Tuning a minibinder against an anti-sigma factor antagonist

The surface this binder covers is a largely helical face of an anti-sigma factor antagonist from Micromonosporaceae, where nonpolar side chains lie alongside charged ones. The 88-residue minibinder meets it with its first and third helices. Every structure and every effect on binding described here comes from computation rather than from an experiment.

Target sequence: MTDGRWEMSPDLESTAAELSLTVVRDGAEVRVAADGEVDMSTADSLRDCLDELLDQKPEKVVVDLAGVTFLDSSGIATLVRAYNRAINQGAGLNVVNCQANVRRVLELTGLLAVMTEGT

Starting binder: SRRRRSAERRRRLVAILAGLFDEVAETLRELAERYKDDPEIREEFEEVADELEDQKEELVESGGEDIDKALDHLEKAHKFVEKFLRRQ

Predicted starting complex, target first:
Amino acid sequence: MTDGRWEMSPDLESTAAELSLTVVRDGAEVRVAADGEVDMSTADSLRDCLDELLDQKPEKVVVDLAGVTFLDSSGIATLVRAYNRAINQGAGLNVVNCQANVRRVLELTGLLAVMTEGT
Amino acid sequence: SRRRRSAERRRRLVAILAGLFDEVAETLRELAERYKDDPEIREEFEEVADELEDQKEELVESGGEDIDKALDHLEKAHKFVEKFLRRQ
């Protein structure tokens, strides 16, 4: 992040992040599968998706991170916001299927334990 | 019980967010140093970093009374950095 230039990386256009989201609803549980990178340029898409799902008052949101190859502080903040909102409205929110690098980031920040309790 | 677990979760979220504030503020100050020869740009980065530090202190001192407010400030900082990087 900080090594690349002043830009954050040497070539932003060649490294532009993309994120696609697939939602599956199963009764009171909603799952969102994320594929790509979650960073400052894509975090709003994830936030908007999770806000829309939480507006529907599910009992549980499952964020499937199997396809997520990169997660930075903006992605972590997005997950914290969704988790805090879910808990405040009486719902659960968990992450599943983290790749090794993303799992490590979540472990180091302390968020993995919070978002996998009860699993 | 439920009240104790809720307080424990809030304390854990505050700790996570405090670490994020530190990380983002540090990044902003590194950018300010990178652009030290442009005082206007350097000052913008330093002002956002200072604001994040102030908001972190409020978050920690209040014990997470308004986590959404803290998250809004982090989001503003992230968007400021992203917008700047696109111009470059």
């Amino acid at each position: 992040m900080t090594d690349g230039r002043w830009e954050m990386s040497p070539d932003l256009e060649s490294t532009a992040a993309e994120l696609s989201l697939t939602v599956v609803r199963d009764g009171a549980e909603v799952r969102v599968a994320a594929d790509g990178e979650v960073d400052m340029s894509t975090a709003d898409s994830l936030r908007d998706c999770l806000d829309e799902l939480l507006d529907q008052k599910p009992e549980k949101v499952v964020v499937d991170l199997a396809g997520v190859t990169f997660l930075d502080s903006s992605g972590i903040a997005t997950l914290v916001r969704a988790y805090n909102r879910a808990i405040n409205q009486g719902a659960g929110l968990n992450v599943v299927n983290c790749q090794a690098n993303v799992r490590r980031v979540l472990e180091l920040t302390g968020l993995l334990a919070v978002m996998t309790e009860g699993t | 019980s439920r009240r104790r677990r809720s307080a424990e979760r809030r304390r854990r979220l505050v700790a996570i967010l405090a670490g994020l504030f530190d990380e983002v503020a540090e990044t902003l100050r590194e950018l300010a140093e990178r652009y030290k020869d442009d005082p206007e740009i350097r000052e913008e980065f330093e002002e956002v970093a200072d604001e994040l530090e102030d908001q972190k202190e409020e978050l920690v001192e209040s014990g997470g009374e308004d986590i959404d407010k803290a998250l809004d400030h982090l989001e503003k900082a992230h968007k400021f950095v992203e917008k700047f990087l696109r111009r470059q």

At the outset, binder L13, I16, L17, L20 and L71 cover a patch that includes target I76, A77, V80, Y83 and L111, with salt bridges nearby. Each variant makes swaps in the working design, the best binder so far, and is compared with it.

1. What does R34→V do in helix 1? Predicted binding is weaker, so the swap is dropped. Neither arginine nor valine keeps a steady hold on the target. Binder L13 loses touch with target N84, but the contacts at position 34 do not explain the result.

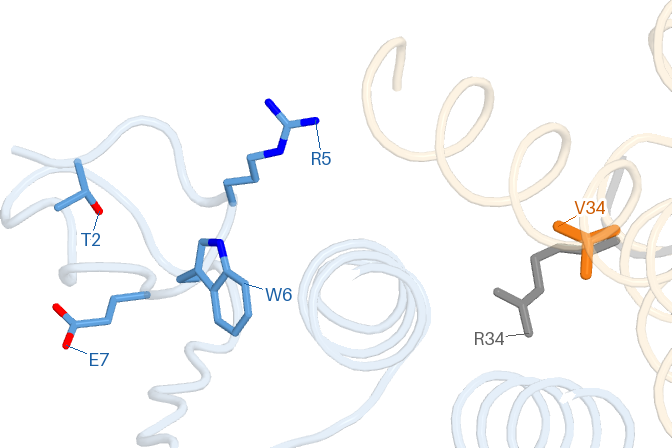
R34→V with target T2, R5, W6 and E7; the old side chain is gray, the new one orange and target residues blue. The close-ups each come from a single predicted structure, whose polar contacts are dashed; the text counts only contacts that most of the models share.

2. How does the charge reversal E82→K fare in helix 3? It is predicted to be neutral and is not kept. The glutamate rests against target M40 and S41, whereas lysine only grazes them and target D44. A negative charge therefore seems dispensable here.

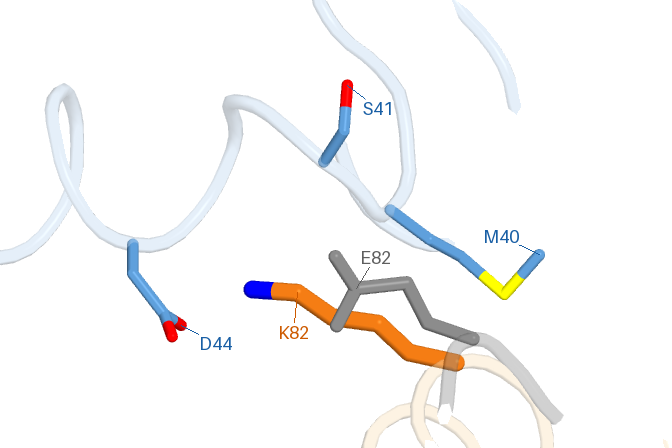
E82→K with target M40, S41 and D44.

3. What happens when R34→Y and Y35→F are combined? Predicted binding is much weaker, and both are discarded. Neither original helix 1 residue has a lasting target contact, and the variant cannot be placed reliably on the target, leaving the cause unclear.

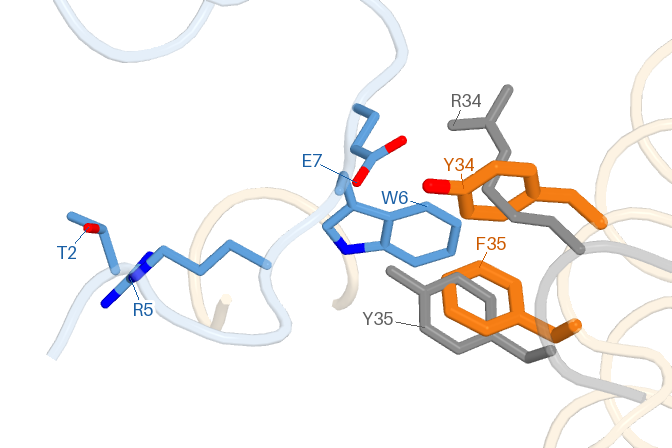
R34→Y and Y35→F with target T2, R5, W6 and E7.

4. What follows from L17→K in helix 1? The swap is predicted to be strongly deleterious, so leucine stays. It lies against target V80, while the lysine variant has no dependable modelled position. Burying a charge against valine is a plausible cost.

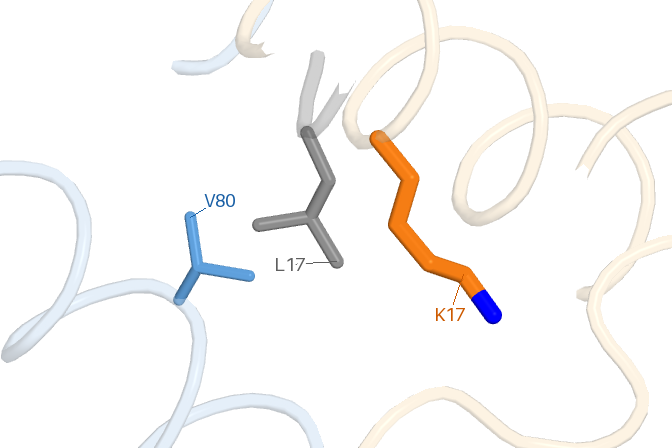
L17→K with target V80.

5. What is the effect of G19→I in helix 1? Predicted binding is stronger, and I19 enters the working design. Glycine has no steady partner, but isoleucine reaches target W6 and T109, probably burying more nonpolar surface. The binder also shifts, its I16 gaining target T109 as its L20 leaves target S73.

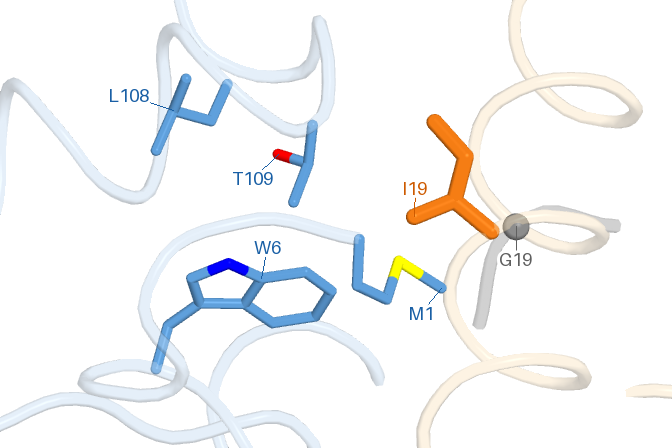
G19→I with target M1, W6, L108 and T109.

6. How do R9→V in helix 1 and I67→W in helix 3 fare together? The pair is predicted to be highly deleterious and is dropped. Beforehand, R9 lies along target Y83 and I87, and I67 meets target N84. The new arrangement is too uncertain to interpret, so neither swap can be singled out.

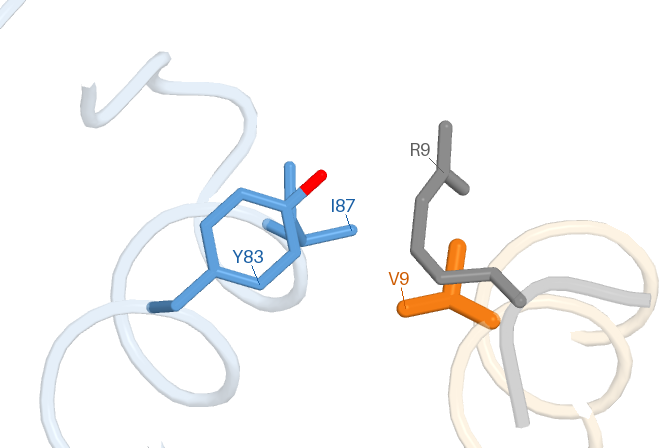
R9→V with target Y83 and I87.

7. What about R9→K alone? Predicted binding is far weaker, so arginine remains. Lysine preserves the charge but only brushes target Y83 and I87. This suggests that the broad, flat end of arginine supplies contact that positive charge alone cannot replace.

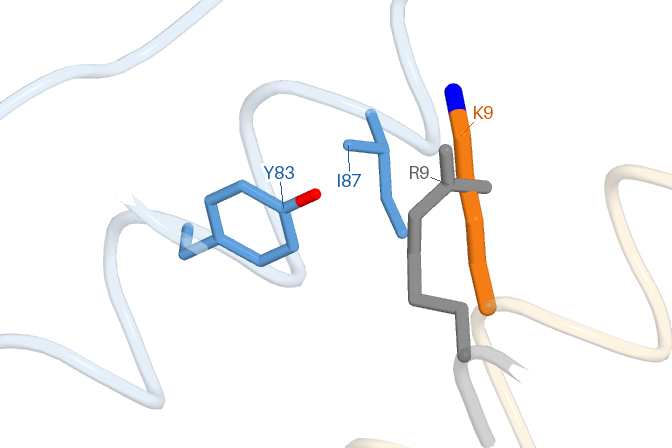
R9→K with target Y83 and I87.

8. What comes of L20→M, E23→I and R34→K, all in helix 1? Predicted binding becomes much weaker, and none is kept. In the working design, L20 sits against target I76 and A77, E23 meets target W6 near the like-charged E7, and R34 skims target P10. With no trustworthy placement for the variant, the cause stays unresolved.

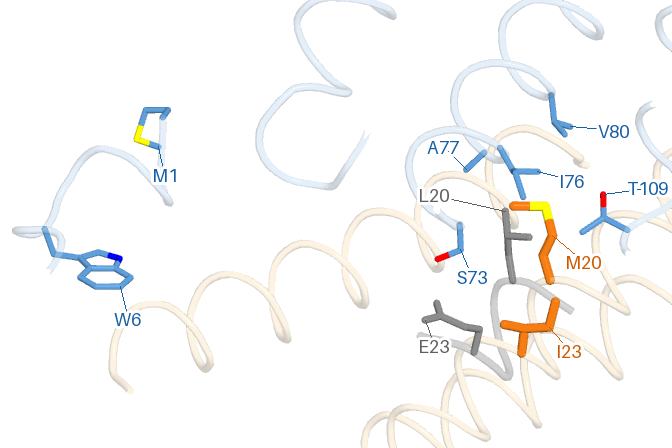
L20→M and E23→I with target W6, S73, I76 and A77.

9. How does helix 1 respond to L20→K, L31→F and R34→I? The set is predicted to be severely deleterious and is rejected. No reliable complex emerges. L31 and R34 have little target contact to lose, so putting a charge where L20 meets target I76 and A77 is a reasonable suspect, though it is not tested alone.

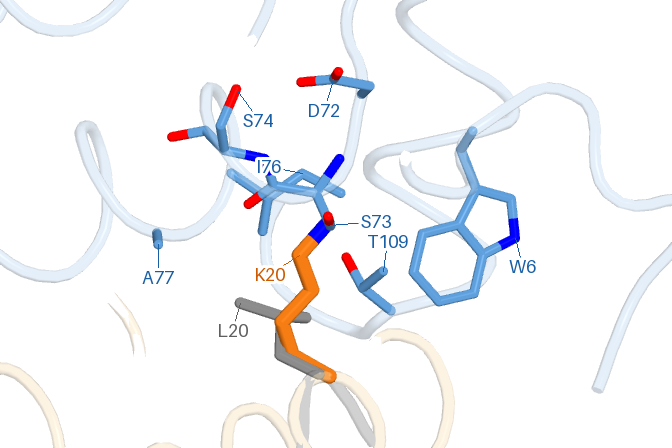
L20→K, overlaid on the earlier design's pose, with target S73, I76 and A77.

10. What results from S6→L in helix 1 with E82→L and L85→K in helix 3? The combination is predicted to be beneficial, and all three carry forward. L6 reaches target I87, where serine has no steady contact, and L82 keeps target M40 and S41. K85 retains target L12 and trades target P10 for a hydrogen bond to S14. Binder T27, L28 and L31 also gain target P10, M8 and L12, respectively. Wider coverage may explain the gain, but no single swap can claim it.

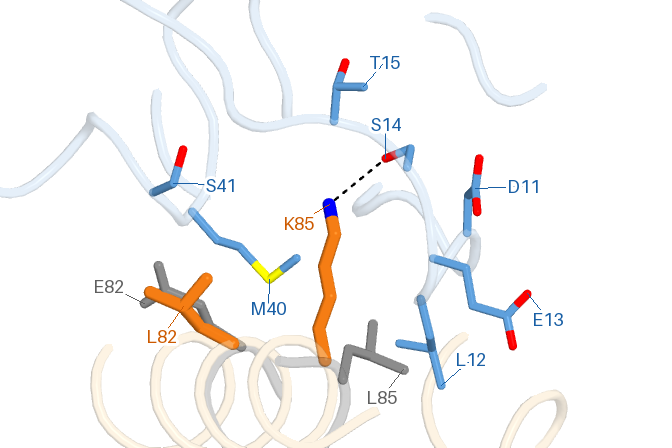
L85→K and E82→L with target L12, S14, M40 and S41.

11. What does I67→V do in helix 3? It makes predicted binding weaker, so isoleucine stays. Both side chains touch target N84, and the contacts offer no clear explanation. Valine, one carbon smaller, may fill the space less well.

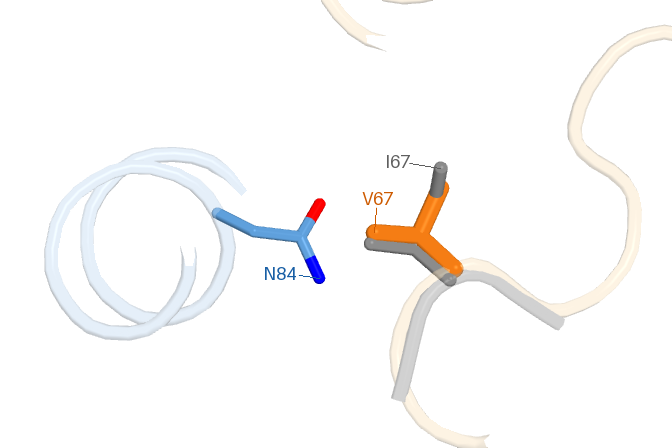
I67→V with target N84.

12. How does R9→Y in helix 1 fare alongside D72→L in helix 3? Predicted binding is about the same, and the working design stands. Tyrosine lies against target Y83 and I87, replacing arginine's hydrogen bond to Y83, which fits a preference for a large, flat group. Binder positions 72 and 75 lose their salt bridges to target R81, and binder L71 loses its backbone hydrogen bond there, while binder D68 gains a hydrogen bond to target N84. Gains and losses may cancel.

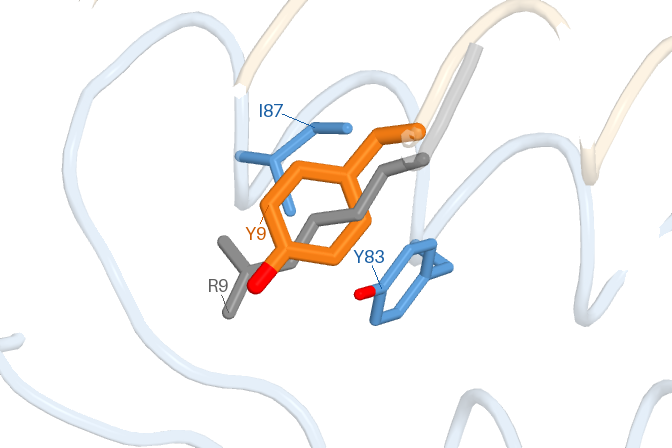
R9→Y with target Y83 and I87.

13. What happens with R12→S and E23→R in helix 1, plus K85→I in helix 3? The trio is predicted to be neutral and is not adopted. R23 turns a like-charge encounter with target E7 into a salt bridge. However, S12 gives up the bridge to target E117 and most contact with target V114, and I85 loses the hydrogen bond to target S14. These effects plausibly offset each other.

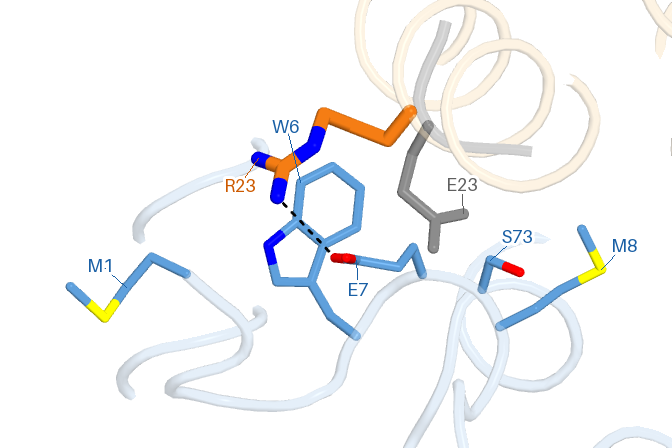
E23→R with target W6, E7 and M8.

14. What is the effect of L20→S in helix 1 with H78→Q and K85→T in helix 3? Much weaker predicted binding rules this variant out. L20 covers target W6, I76 and A77, whereas serine scarcely reaches target S73 and I76. Q78 loses target M8 and the hydrogen bond to target S73, and T85 lets go of target L12 and S14. The binder shifts, perhaps because both helices lose support at once.

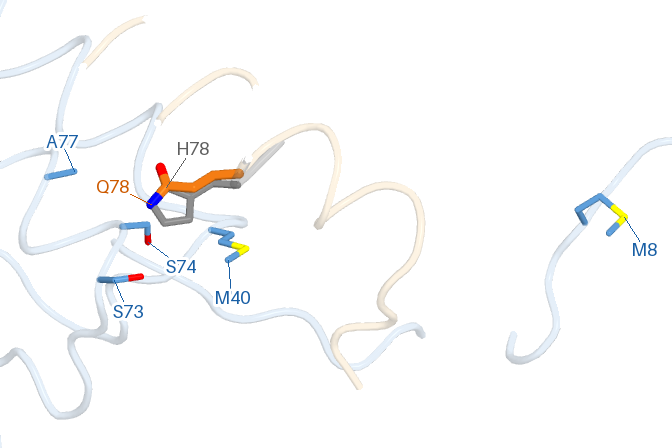
H78→Q with target M8, M40, S73 and S74.

15. What follows from L6→R and R34→W in helix 1 with F84→Y in helix 3? Together they are predicted to be strongly deleterious, and they are dropped. The old residues provide contact with target I87, a hydrogen bond to the backbone of target P10, and contact with target L12, respectively. None of the replacements engages the target steadily, so any of these losses may contribute.

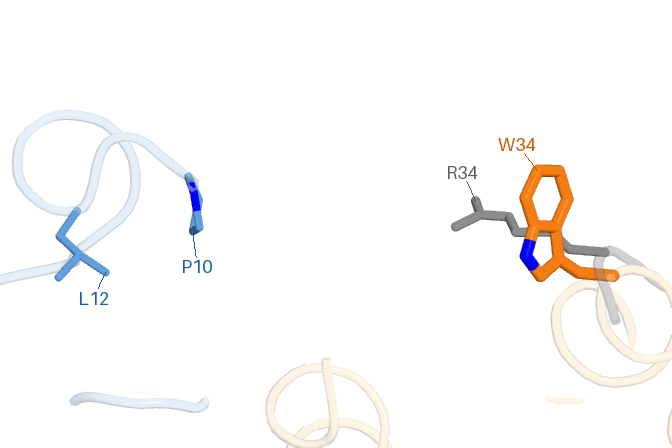
R34→W with target P10 and L12.

16. How do E23→W in helix 1 and D54→E in helix 2 fare? Predicted binding is stronger, and both join the working design. Position 23 leaves target W6 and the like-charged E7, and its new ring settles against target G4, V105, L108 and T109. Some contacts lapse, including that of binder I19 with target W6. Position 54 has no steady partner either way, making tryptophan the likelier contributor, although the swaps are not separated.

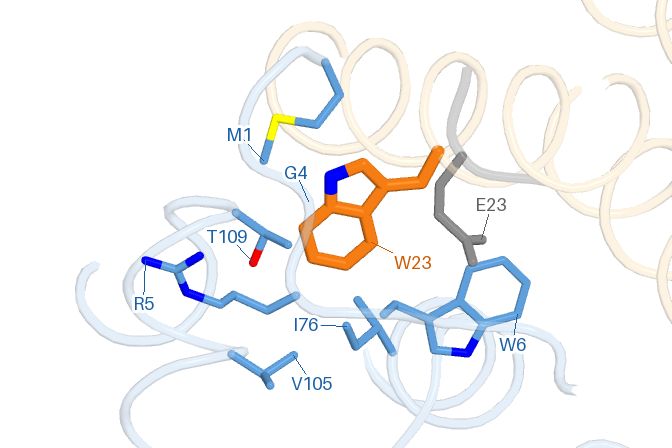
E23→W with target G4, W6, V105 and T109.

17. What does L71→F do in helix 3? Predicted binding is far weaker, so leucine is retained. It fits against target A77, V80 and R81, with a backbone hydrogen bond to R81. Phenylalanine loses that bond and exchanges target A77 for N84. The binder moves, separating its R12, I16 and I67 from target V114, T109 and N84, respectively. The ring is probably too bulky for this spot.

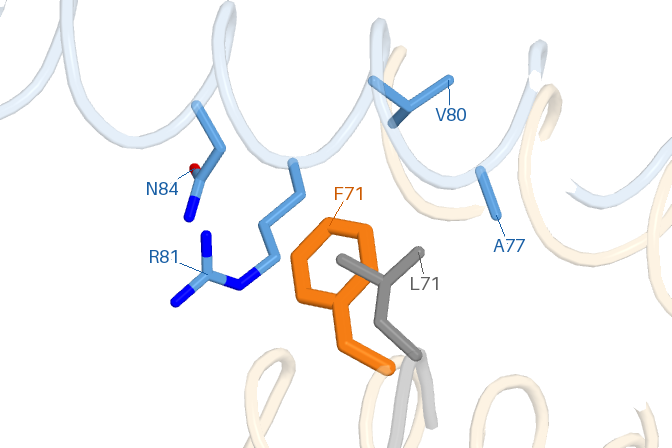
L71→F with target A77, V80, R81 and N84.

18. What comes of W23→F in helix 1? This swap is predicted to be highly deleterious, and tryptophan stays. Phenylalanine gives up target G4, V105, L108 and T109 and merely grazes target W6. Being aromatic is apparently not enough, and the reach of tryptophan's double ring seems to matter.

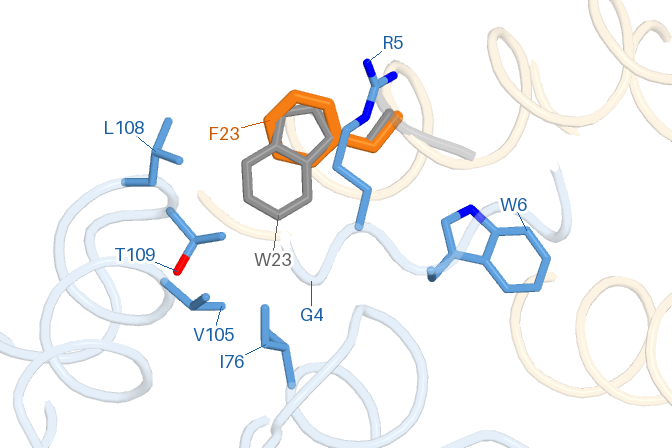
W23→F with target G4, W6, V105, L108 and T109.

The best design overall is variant 16, which carries S6→L, G19→I, E23→W, D54→E, E82→L and L85→K. Its predicted binding is much stronger than that of the starting binder, and its interface is modelled with confidence.

Final binder: SRRRRLAERRRRLVAILAILFDWVAETLRELAERYKDDPEIREEFEEVADELEEQKEELVESGGEDIDKALDHLEKAHKFVLKFKRRQ

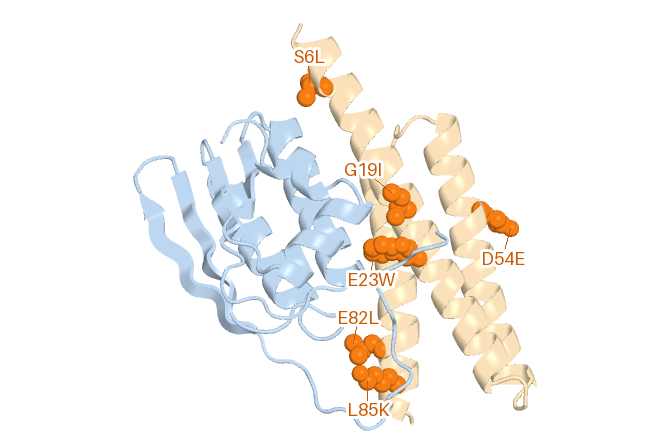
The whole final complex, with the target pale blue, the binder pale orange and side chains that differ from the start as orange spheres.

Against this target, the predictions favor a closely fitted nonpolar core. On binder helix 1, that means leucines at 17 and 20 over target I76, A77 and V80, supported by L13 and I16. It also means isoleucine at 19 beside target T109, tryptophan at 23 reaching target V105 and L108, and a broad side chain such as arginine at 9 near target I87. On helix 3, they favor isoleucine at 67 and leucine at 71.

Around that core, the best model retains binder H78's hydrogen bond to target S73 and salt bridges to target D44, R47, R81 and E117, although some bridges appear tradable. Binder position 82 accepts varied chemistry, and binder L6 and K85 are less certain assets, since their contacts do not persist in the final model. The predictions argue against charged or small polar residues in the core, a bulky ring at 71, lysine at 9, and trimming W23 or I67. They also favor leaving binder R34 alone, despite its sparse contacts.